Mutating a nanobody against a bacterial SUI1 domain-containing protein

The target, a bacterial SUI1 domain-containing protein: MSEIFFSTDPRFCSHCKHIPCICNRLGAPKKQTEPVRVRFAKNAKGSGMTLVERLPLHPEGKEELLKKLKKSLGCGGTVKEGRLEIQGEKKQQTAALLEKEGYKVRVL

The starting nanobody (both chains are numbered sequentially): QVQLQESGGGLVQAGGSLRLSCAASGRIDSNWEIGWFRKAPGKEREFVAAIELKYGYEYYADSVKGRFAFSRDNAKNTVYLQMNSLKPEDTAVYYCVAADYEYFDYDYLDENAYWGQGTQVTVSS

Modelled complex:
């Protein structure tokens, strides 16, 4: 069964992939259509970061979640292209924090 | 429509190296990932590695991290997976896979990805 990842419907939310949007400003939505994805990426220079993807949050919510994660993990991070980029190889620690915030999480 | 052609499989002794190639024909968007899944007899298909074309981010399964590395030839529209320190456990058919990075997930790949025909890698002890 195919899922819609991109849509021309003006109510389509590119963040949560729902029609209509179910994103919150803060905290996990009442209903997730898919788990938040956490994976470790090496960049082109070979250093690494933990990516948090498929967050059903508007940009303001993403920045607030990142602030909490950075404080808890004691490291840097940024929001880029709708994903959180957290310094270092911290998949498991990040997933645990996201679960504490109420998200369903898949670690890849 | 995209077509993927793998090459570079073969027989090698444990500790040896192989380089897999995946040449893509057709239109590849910059937001795609190209990567590899492998299937061994009696085991489920498993993720091996992927590269995100836009930013060059590389993703590796824990079982291959540190041993496998990507490189690219953009002029040939080809990605390479250098496989070093090969183990008998790496024996499998390796499939090149391409999809939008949002679909590059085990649950969505069969419906949303292009797959190569596979290349056999056999690592003898």
């Amino acid at each position: 069964m195919s899922e819609i990842f991109f849509s021309t419907d003006p109510r389509f939310c590119s963040h949560c992939k729902h029609i209509p949007c179910i994103c919150n400003r803060l905290g996990a939505p009442k209903k997730q259509t898919e788990p938040v994805r956490v994976r470790f990426a090496k960049n082109a220079k070979g250093s690494g970061m933990t990516l948090v993807e498929r967050l059903p949050l508007h940009p303001e919510g993403k920045e607030e979640l990142l602030k909490k994660l950075k404080k808890s993990l004691g490291c840097g991070g940024t929001v880029k292209e709708g994903r959180l980029e957290i310094q270092g190889e911290k998949k498991q620690q990040t997933a645990a924090l996201l679960e504490k915030e109420g998200y369903k999480v898949r670690v890849l | 429509q995209v077509q993927l052609q793998e090459s570079g499989g073969g027989l090698v002794q444990a500790g040896g190296s192989l380089r897999l190639s995946c040449a893509a024909s057709g239109r590849i968007d910059s937001n795609w990932e190209i990567g590899w899944f492998r299937k061994a007899p009696g085991k489920e298909r498993e993720f091996v590695a992927a590269i995100e074309l836009k930013y060059g981010y590389e993703y590796y399964a824990d079982s291959v991290k540190g041993r496998f590395a990507f490189s690219r030839d953009n002029a040939k529209n080809t990605v390479y997976l250098q496989m070093n320190s090969l183990k008998p456990e790496d024996t499998a058919v390796y499939y090149c896979v391409a999809a939008d990075y949002e679909y590059f997930d085990y649950d969505y790949l069969d419906e949303n990805a292009y797959w190569g025909q596979g290349t056999q890698v056999t690592v003898s002890s």

All structures and binding effects here are computational predictions, and none is an experimental measurement.

Problem. How does the starting nanobody fare with leucine in place of Tyr57, in CDR2?

Solution. It ranks worse, so tyrosine stays. Tyr57 lies against the target's Ala41, Asn43, Met49 and Leu51 and hydrogen bonds to Lys80 and Glu85. The leucine variant cannot be placed reliably on the target. Leucine is hydrophobic, but probably cannot replace both the broad ring and its polar tip.

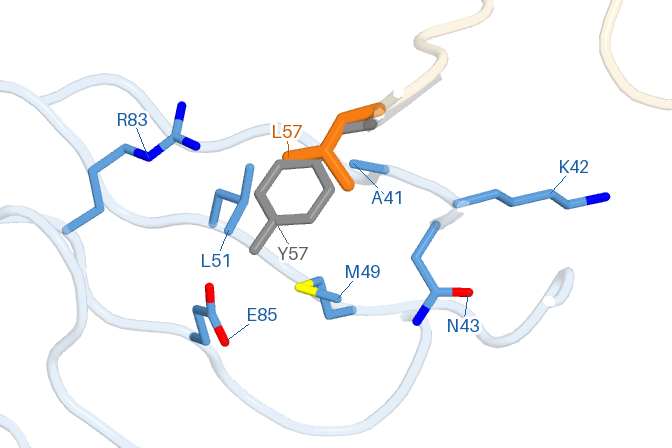
Leucine (orange) in place of Tyr57 (gray), with target residues in blue, including Ala41, Met49, Leu51 and Glu85. Each close-up shows one of several predicted models, with close polar atoms joined by dashes; some don't hold up in repeat predictions, and the text doesn't count them.

Problem. What happens with phenylalanine in place of Tyr57?

Solution. The modelled interface deteriorates sharply, with no dependable binding position. Phenylalanine keeps the ring and drops only the hydroxyl, which suggests that Tyr57's hydrogen bonding matters. The contacts do not explain why it fares worse than leucine.

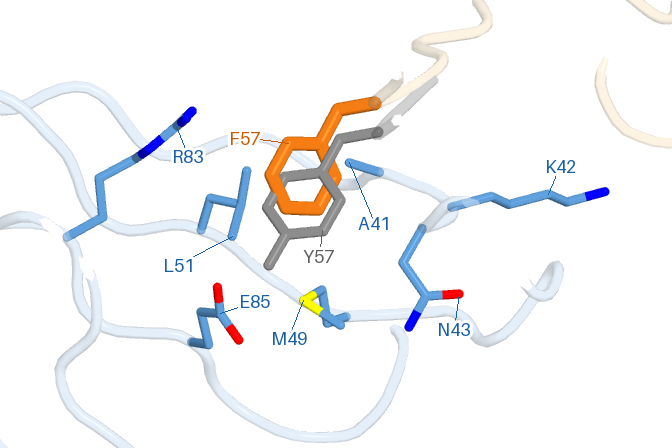
Phenylalanine in place of Tyr57, with the target's Ala41, Met49, Leu51 and Glu85.

Problem. What is the effect of tyrosine in place of Asp105, in CDR3?

Solution. This variant ranks far worse. Asp105 forms a salt bridge with the target's Arg54, which a bulky, neutral tyrosine cannot reproduce. Losing that charge pair may be why the predicted complex becomes uncertain.

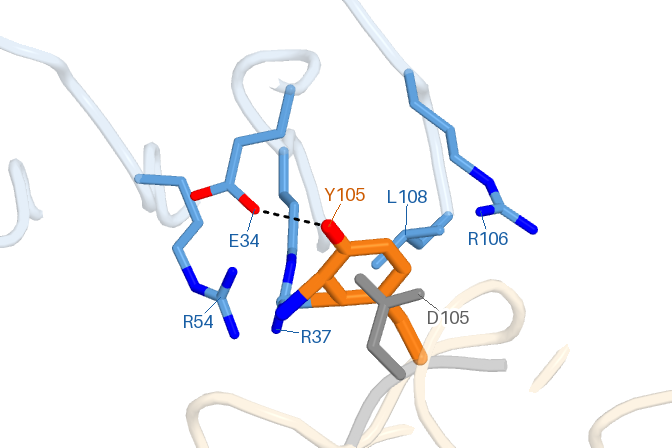
Tyrosine in place of Asp105, with the target's Arg37, Arg54 and Arg106.

Problem. How does isoleucine in place of Tyr103, also in CDR3, compare?

Solution. The modelled interaction gets much weaker, and the nanobody's placement is unreliable. Tyr103 has no consistent contact with the target, so no lost contact accounts for this. Isoleucine branches close to the backbone and might disturb the loop's shape.

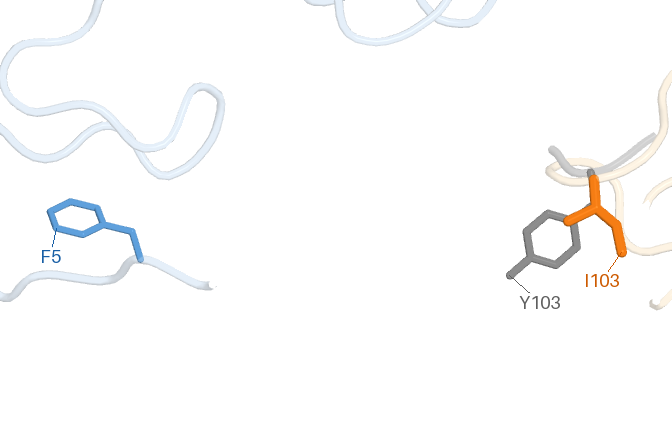
Isoleucine in place of Tyr103, with the target's Phe5.

Problem. What does tryptophan in place of Tyr59 do in CDR2?

Solution. It ranks far worse. Tyr59 rests on the target's Arg39, Phe40, Ala41 and Leu51, all in strands. No trustworthy arrangement emerges with tryptophan, whose double ring may be too large or the wrong shape for this surface.

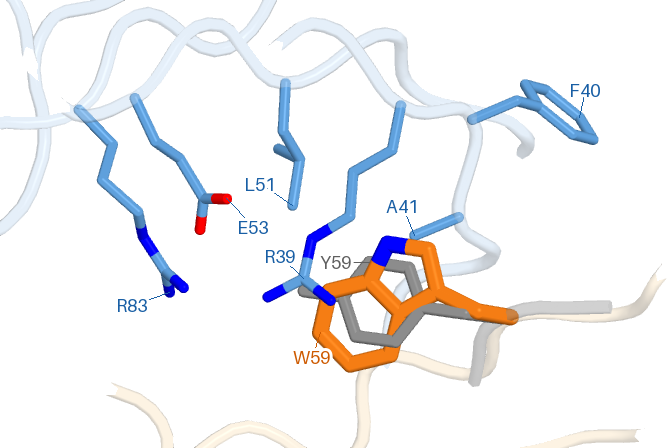
Tryptophan in place of Tyr59, with the target's Arg39, Phe40, Ala41 and Leu51.

Problem. What follows from glutamine in place of Glu52, in CDR2?

Solution. The modelled interface deteriorates severely. Glu52 makes a salt bridge with the target's Arg83, whereas the glutamine variant has no clear docking position. The two side chains are nearly the same size, so the negative charge is probably what counts.

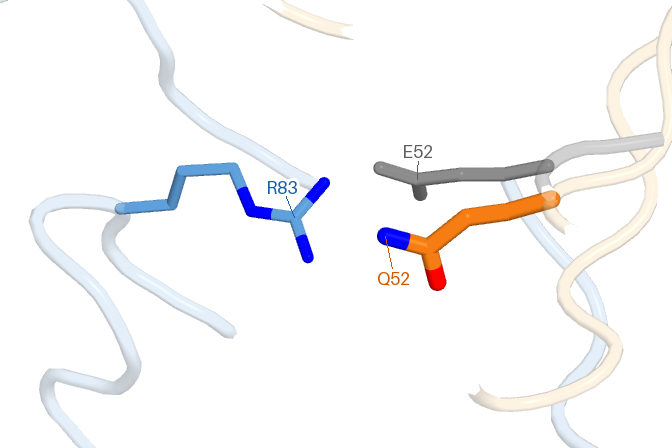
Glutamine in place of Glu52, with the target's Arg83.

Problem. Back in CDR3, how does glutamine in place of Tyr103 fare?

Solution. It ranks about the same, and the starting nanobody remains the best design so far. Like tyrosine, glutamine makes no lasting target contact here, although the binder's Tyr106 now leans on the target's Leu108. Position 103 apparently does not require an aromatic ring.

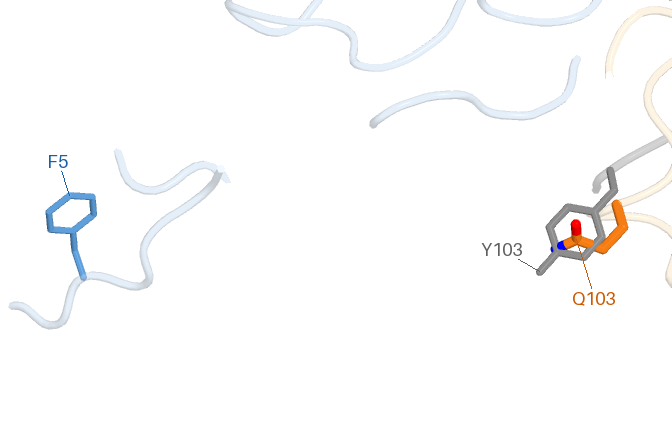
Glutamine in place of Tyr103, with the target's Phe5.

Problem. What is the result of glutamate in place of Tyr59?

Solution. The modelled interaction becomes far weaker, with no reliable complex. Glutamate might pair with the target's Arg39, but it gives up the ring that covers Ala41 and Leu51. Together with tryptophan, this suggests that the site needs an aromatic side chain of about tyrosine's size.

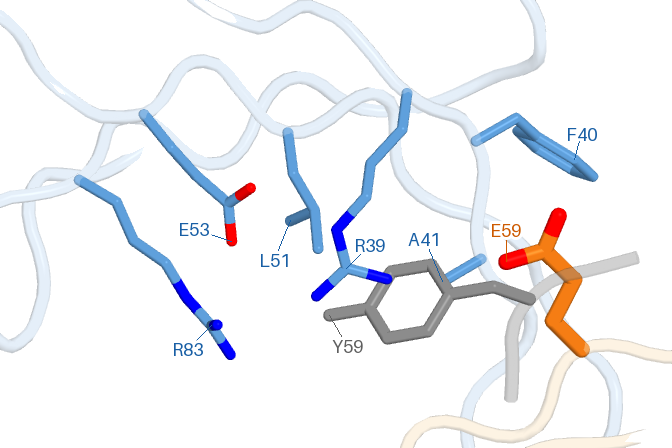
Glutamate in place of Tyr59, with the target's Arg39, Phe40, Ala41 and Leu51.

Problem. How does the design respond to glutamate in place of Phe104, in CDR3?

Solution. It ranks much worse, and its position on the target becomes uncertain. Phe104 makes a backbone hydrogen bond to the target's Arg37. Glutamate could in principle do the same, so that contact does not explain the loss. The ring may help hold the loop in shape.

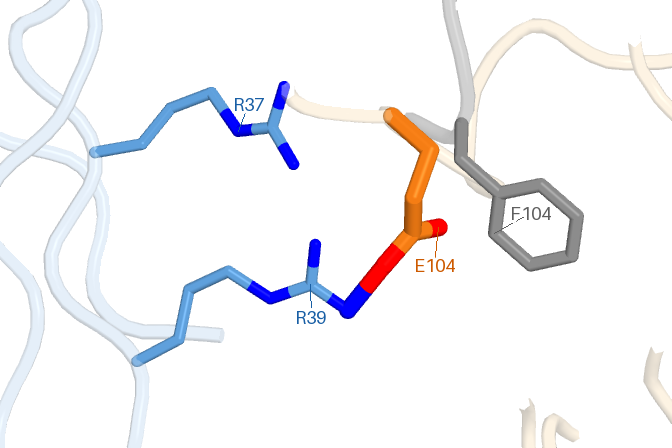
Glutamate in place of Phe104, with the target's Arg37 and Arg39.

Problem. What about tryptophan in place of Tyr103?

Solution. The ranking is essentially unchanged, so the mutation is not kept. Tryptophan also finds no steady partner. Elsewhere, the binder's Tyr57 loses its hydrogen bond to the target's Lys80, and framework Asp62 loses its salt bridge with Lys91. Since both glutamine and tryptophan are tolerated, size seems less important here than isoleucine's branching.

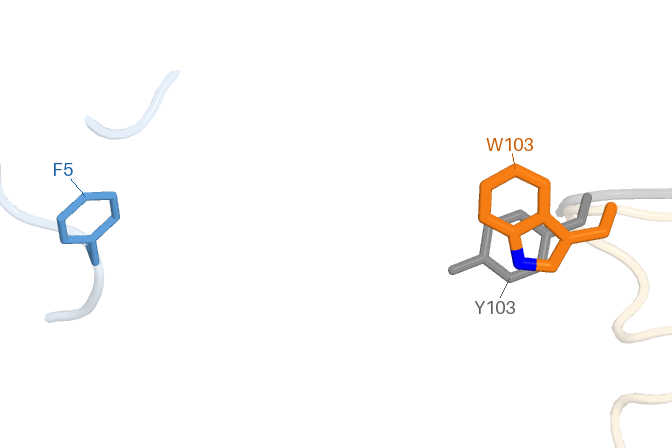
Tryptophan in place of Tyr103, with the target's Phe5.

Problem. What does methionine in place of Tyr108 do in CDR3?

Solution. The modelled interaction stays about as strong, and tyrosine is retained. Tyr108 hydrogen bonds to the target's Glu34 and lies against Arg54, while methionine only grazes Glu34. The binder's Tyr106 gains contact with the target's Leu108. Either that compensates, or Tyr108's contacts contribute little.

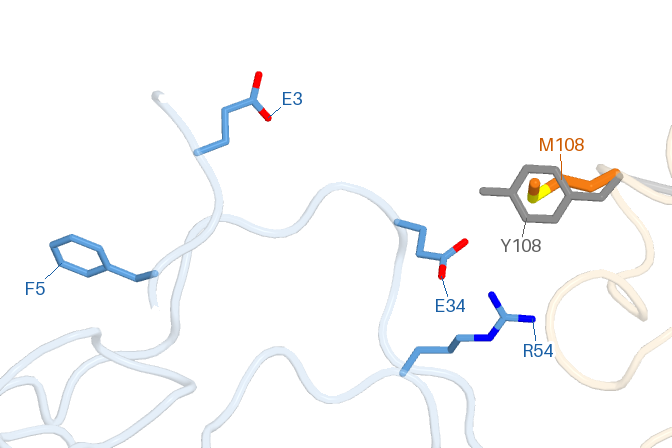
Methionine in place of Tyr108, with the target's Glu34 and Arg54.

Problem. And how does arginine in place of Tyr108 fare?

Solution. This variant ranks roughly level with the best design so far and is set aside. Tyrosine's contacts give way to a positive charge near the target's similarly charged Arg54. That even this costs little suggests a permissive position.

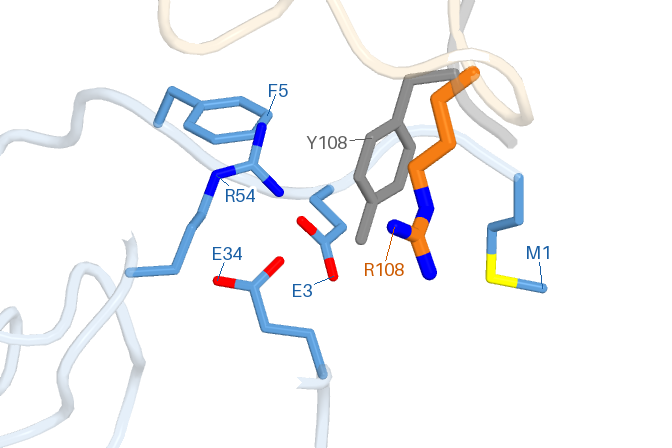
Arginine in place of Tyr108, with the target's Glu3, Glu34 and Arg54.

Problem. What happens with leucine in place of Tyr55, in CDR2?

Solution. The modelled interface improves, making this the best design so far. Tyr55 lay against the target's Lys80 and Glu81 and hydrogen bonded to Glu81. Leucine keeps only the contact with Lys80, and the binder's Tyr57 loses its hydrogen bond to that lysine. Lost contacts do not explain a gain, but a compact hydrophobic group may sit more comfortably along lysine's carbon chain.

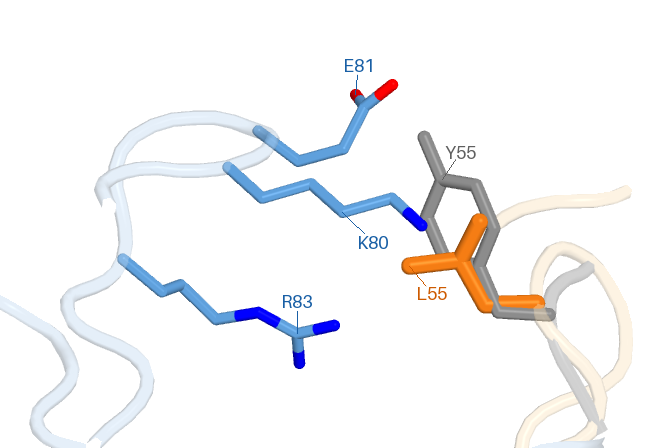
Leucine in place of Tyr55, with the target's Lys80, Glu81 and Arg83.

Problem. With Leu55 carried forward, what does arginine in place of Tyr101 do in CDR3?

Solution. It ranks better and becomes the best design so far. Arginine preserves tyrosine's backbone hydrogen bond to the target's Arg37 and its packing against Arg83, and adds a salt bridge with Glu81. That pairing seems to outweigh two new like-charge approaches: Arg101 near Arg83, and the binder's Glu52 near Glu81.

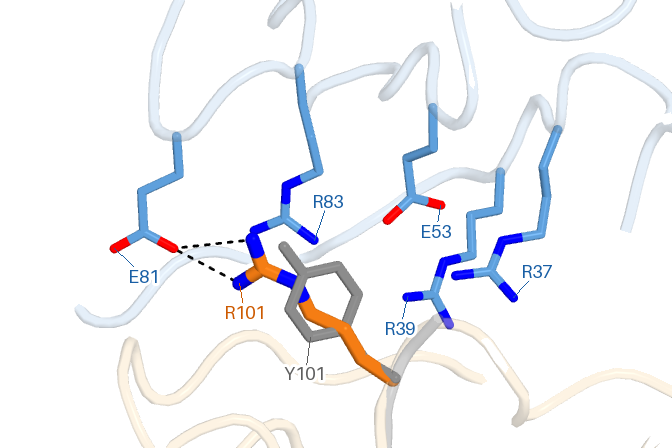
Arginine in place of Tyr101, with the target's Arg37, Glu81 and Arg83.

Problem. In the design carrying Leu55 and Arg101, what is the effect of proline in place of Leu55?

Solution. The modelled interaction gets weaker, so leucine stays. In this design leucine rests on the target's Lys80 and Glu81, whereas proline merely brushes Ala44 and Arg83. The binder's Lys54 loses its salt bridge with Glu81. Its Glu52 no longer sits close to Glu81, but pairs with the target's Arg39 and approaches the like-charged Glu53. Proline's rigid backbone probably reshapes CDR2.

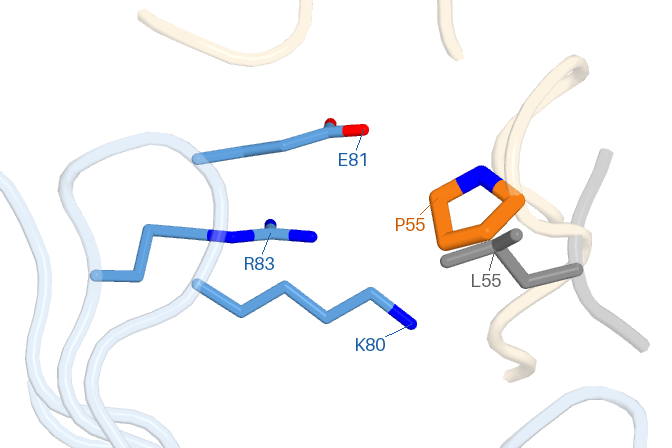
Proline in place of Leu55, with the target's Lys80, Glu81 and Arg83.

Problem. How does aspartate in place of Glu33, in CDR1, compare?

Solution. It ranks far worse and is dropped. Glu33 forms a salt bridge with the target's Arg39, while aspartate, one carbon shorter, holds no stable contact. The binder's Arg101 also loses its bonds to Arg37 and Glu81, and its Glu52 trades the target's Glu81 for Glu53 as a like-charged neighbor. Reach appears to matter as well as charge.

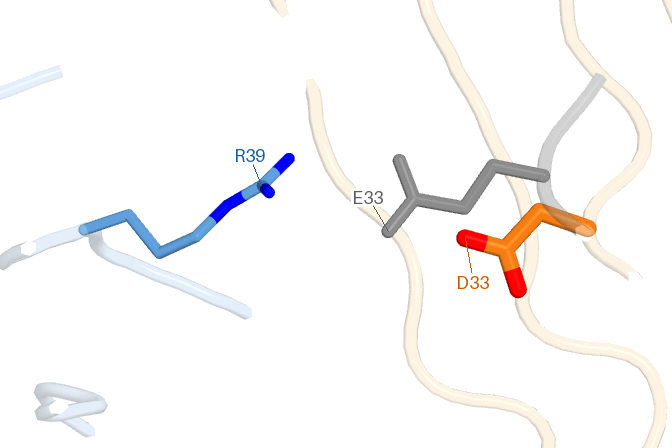
Aspartate in place of Glu33, with the target's Arg39.

Problem. What comes of glutamate in place of Tyr106, in CDR3?

Solution. The modelled interaction gets stronger, and this mutation joins Leu55 and Arg101 in the best design so far. Tyrosine had no consistent target contact, and glutamate makes only a glancing one with the target's Arg106. No salt bridge forms, though longer-range attraction to this arginine could explain the gain.

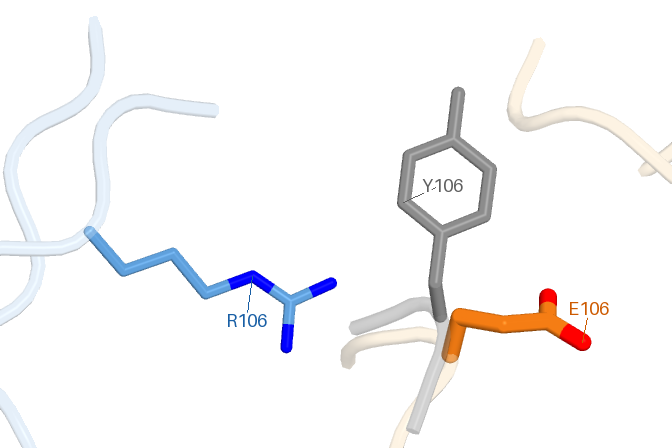
Glutamate in place of the binder's Tyr106, with the target's Arg106.

Problem. What does aspartate in place of Leu55 do to this design?

Solution. The modelled interface deteriorates greatly, and leucine is kept. Packing against the target's Lys80 and Glu81 is replaced by a negative charge beside Glu81. The binder's Glu52 again ends up near the target's Glu53 instead of Glu81. Repulsion and lost hydrophobic contact probably both contribute.

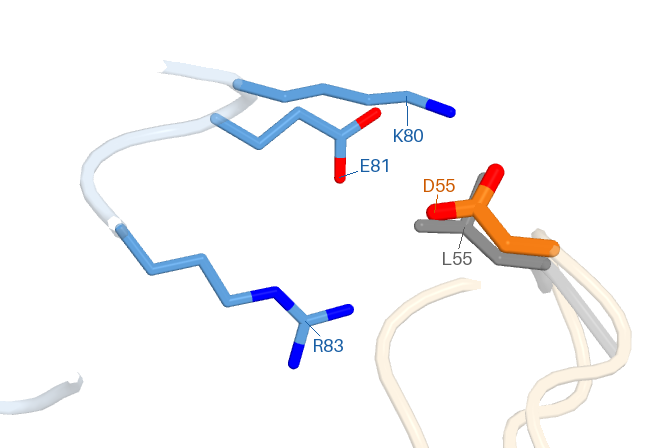
Aspartate in place of Leu55, with the target's Lys80, Glu81 and Arg83.

The best design overall has leucine in place of Tyr55, arginine in place of Tyr101 and glutamate in place of Tyr106. It ranks far better than the starting nanobody, and its interface is predicted with confidence.

Its sequence: QVQLQESGGGLVQAGGSLRLSCAASGRIDSNWEIGWFRKAPGKEREFVAAIELKLGYEYYADSVKGRFAFSRDNAKNTVYLQMNSLKPEDTAVYYCVAADREYFDEDYLDENAYWGQGTQVTVSS

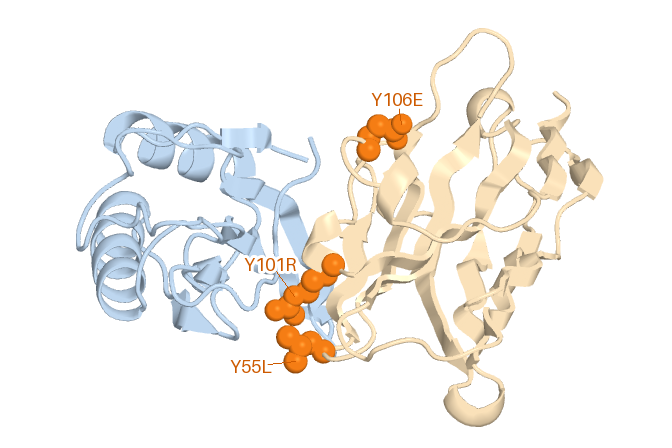
The final complex, with the target in pale blue, the binder in pale orange and the mutated side chains as orange spheres.

Against this target, the predictions favor tyrosines at binder positions 57 and 59, covering the strand surface around the target's Ala41 and Leu51. Tyr57 also hydrogen bonds to the target's Glu85, and Tyr59 to Arg39 in the final model. They likewise favor acidic side chains facing the target's arginines: Glu33 for Arg39, Glu52 for Arg83, Asp105 for Arg54 and Arg37, and, more loosely, Glu106 for Arg106. Beside the target's Lys80 and Glu81, the preferred binder residues are hydrophobic Leu55 and positively charged Arg101.

The predictions argue against shortening Glu33, neutralizing Glu52, putting tyrosine at 105, or replacing the rings at 57, 59 and 104 with the alternatives tried. They also disfavor proline or aspartate at 55 and isoleucine at 103. Otherwise, binder positions 103 and 108 accept varied side chains with little predicted gain or loss.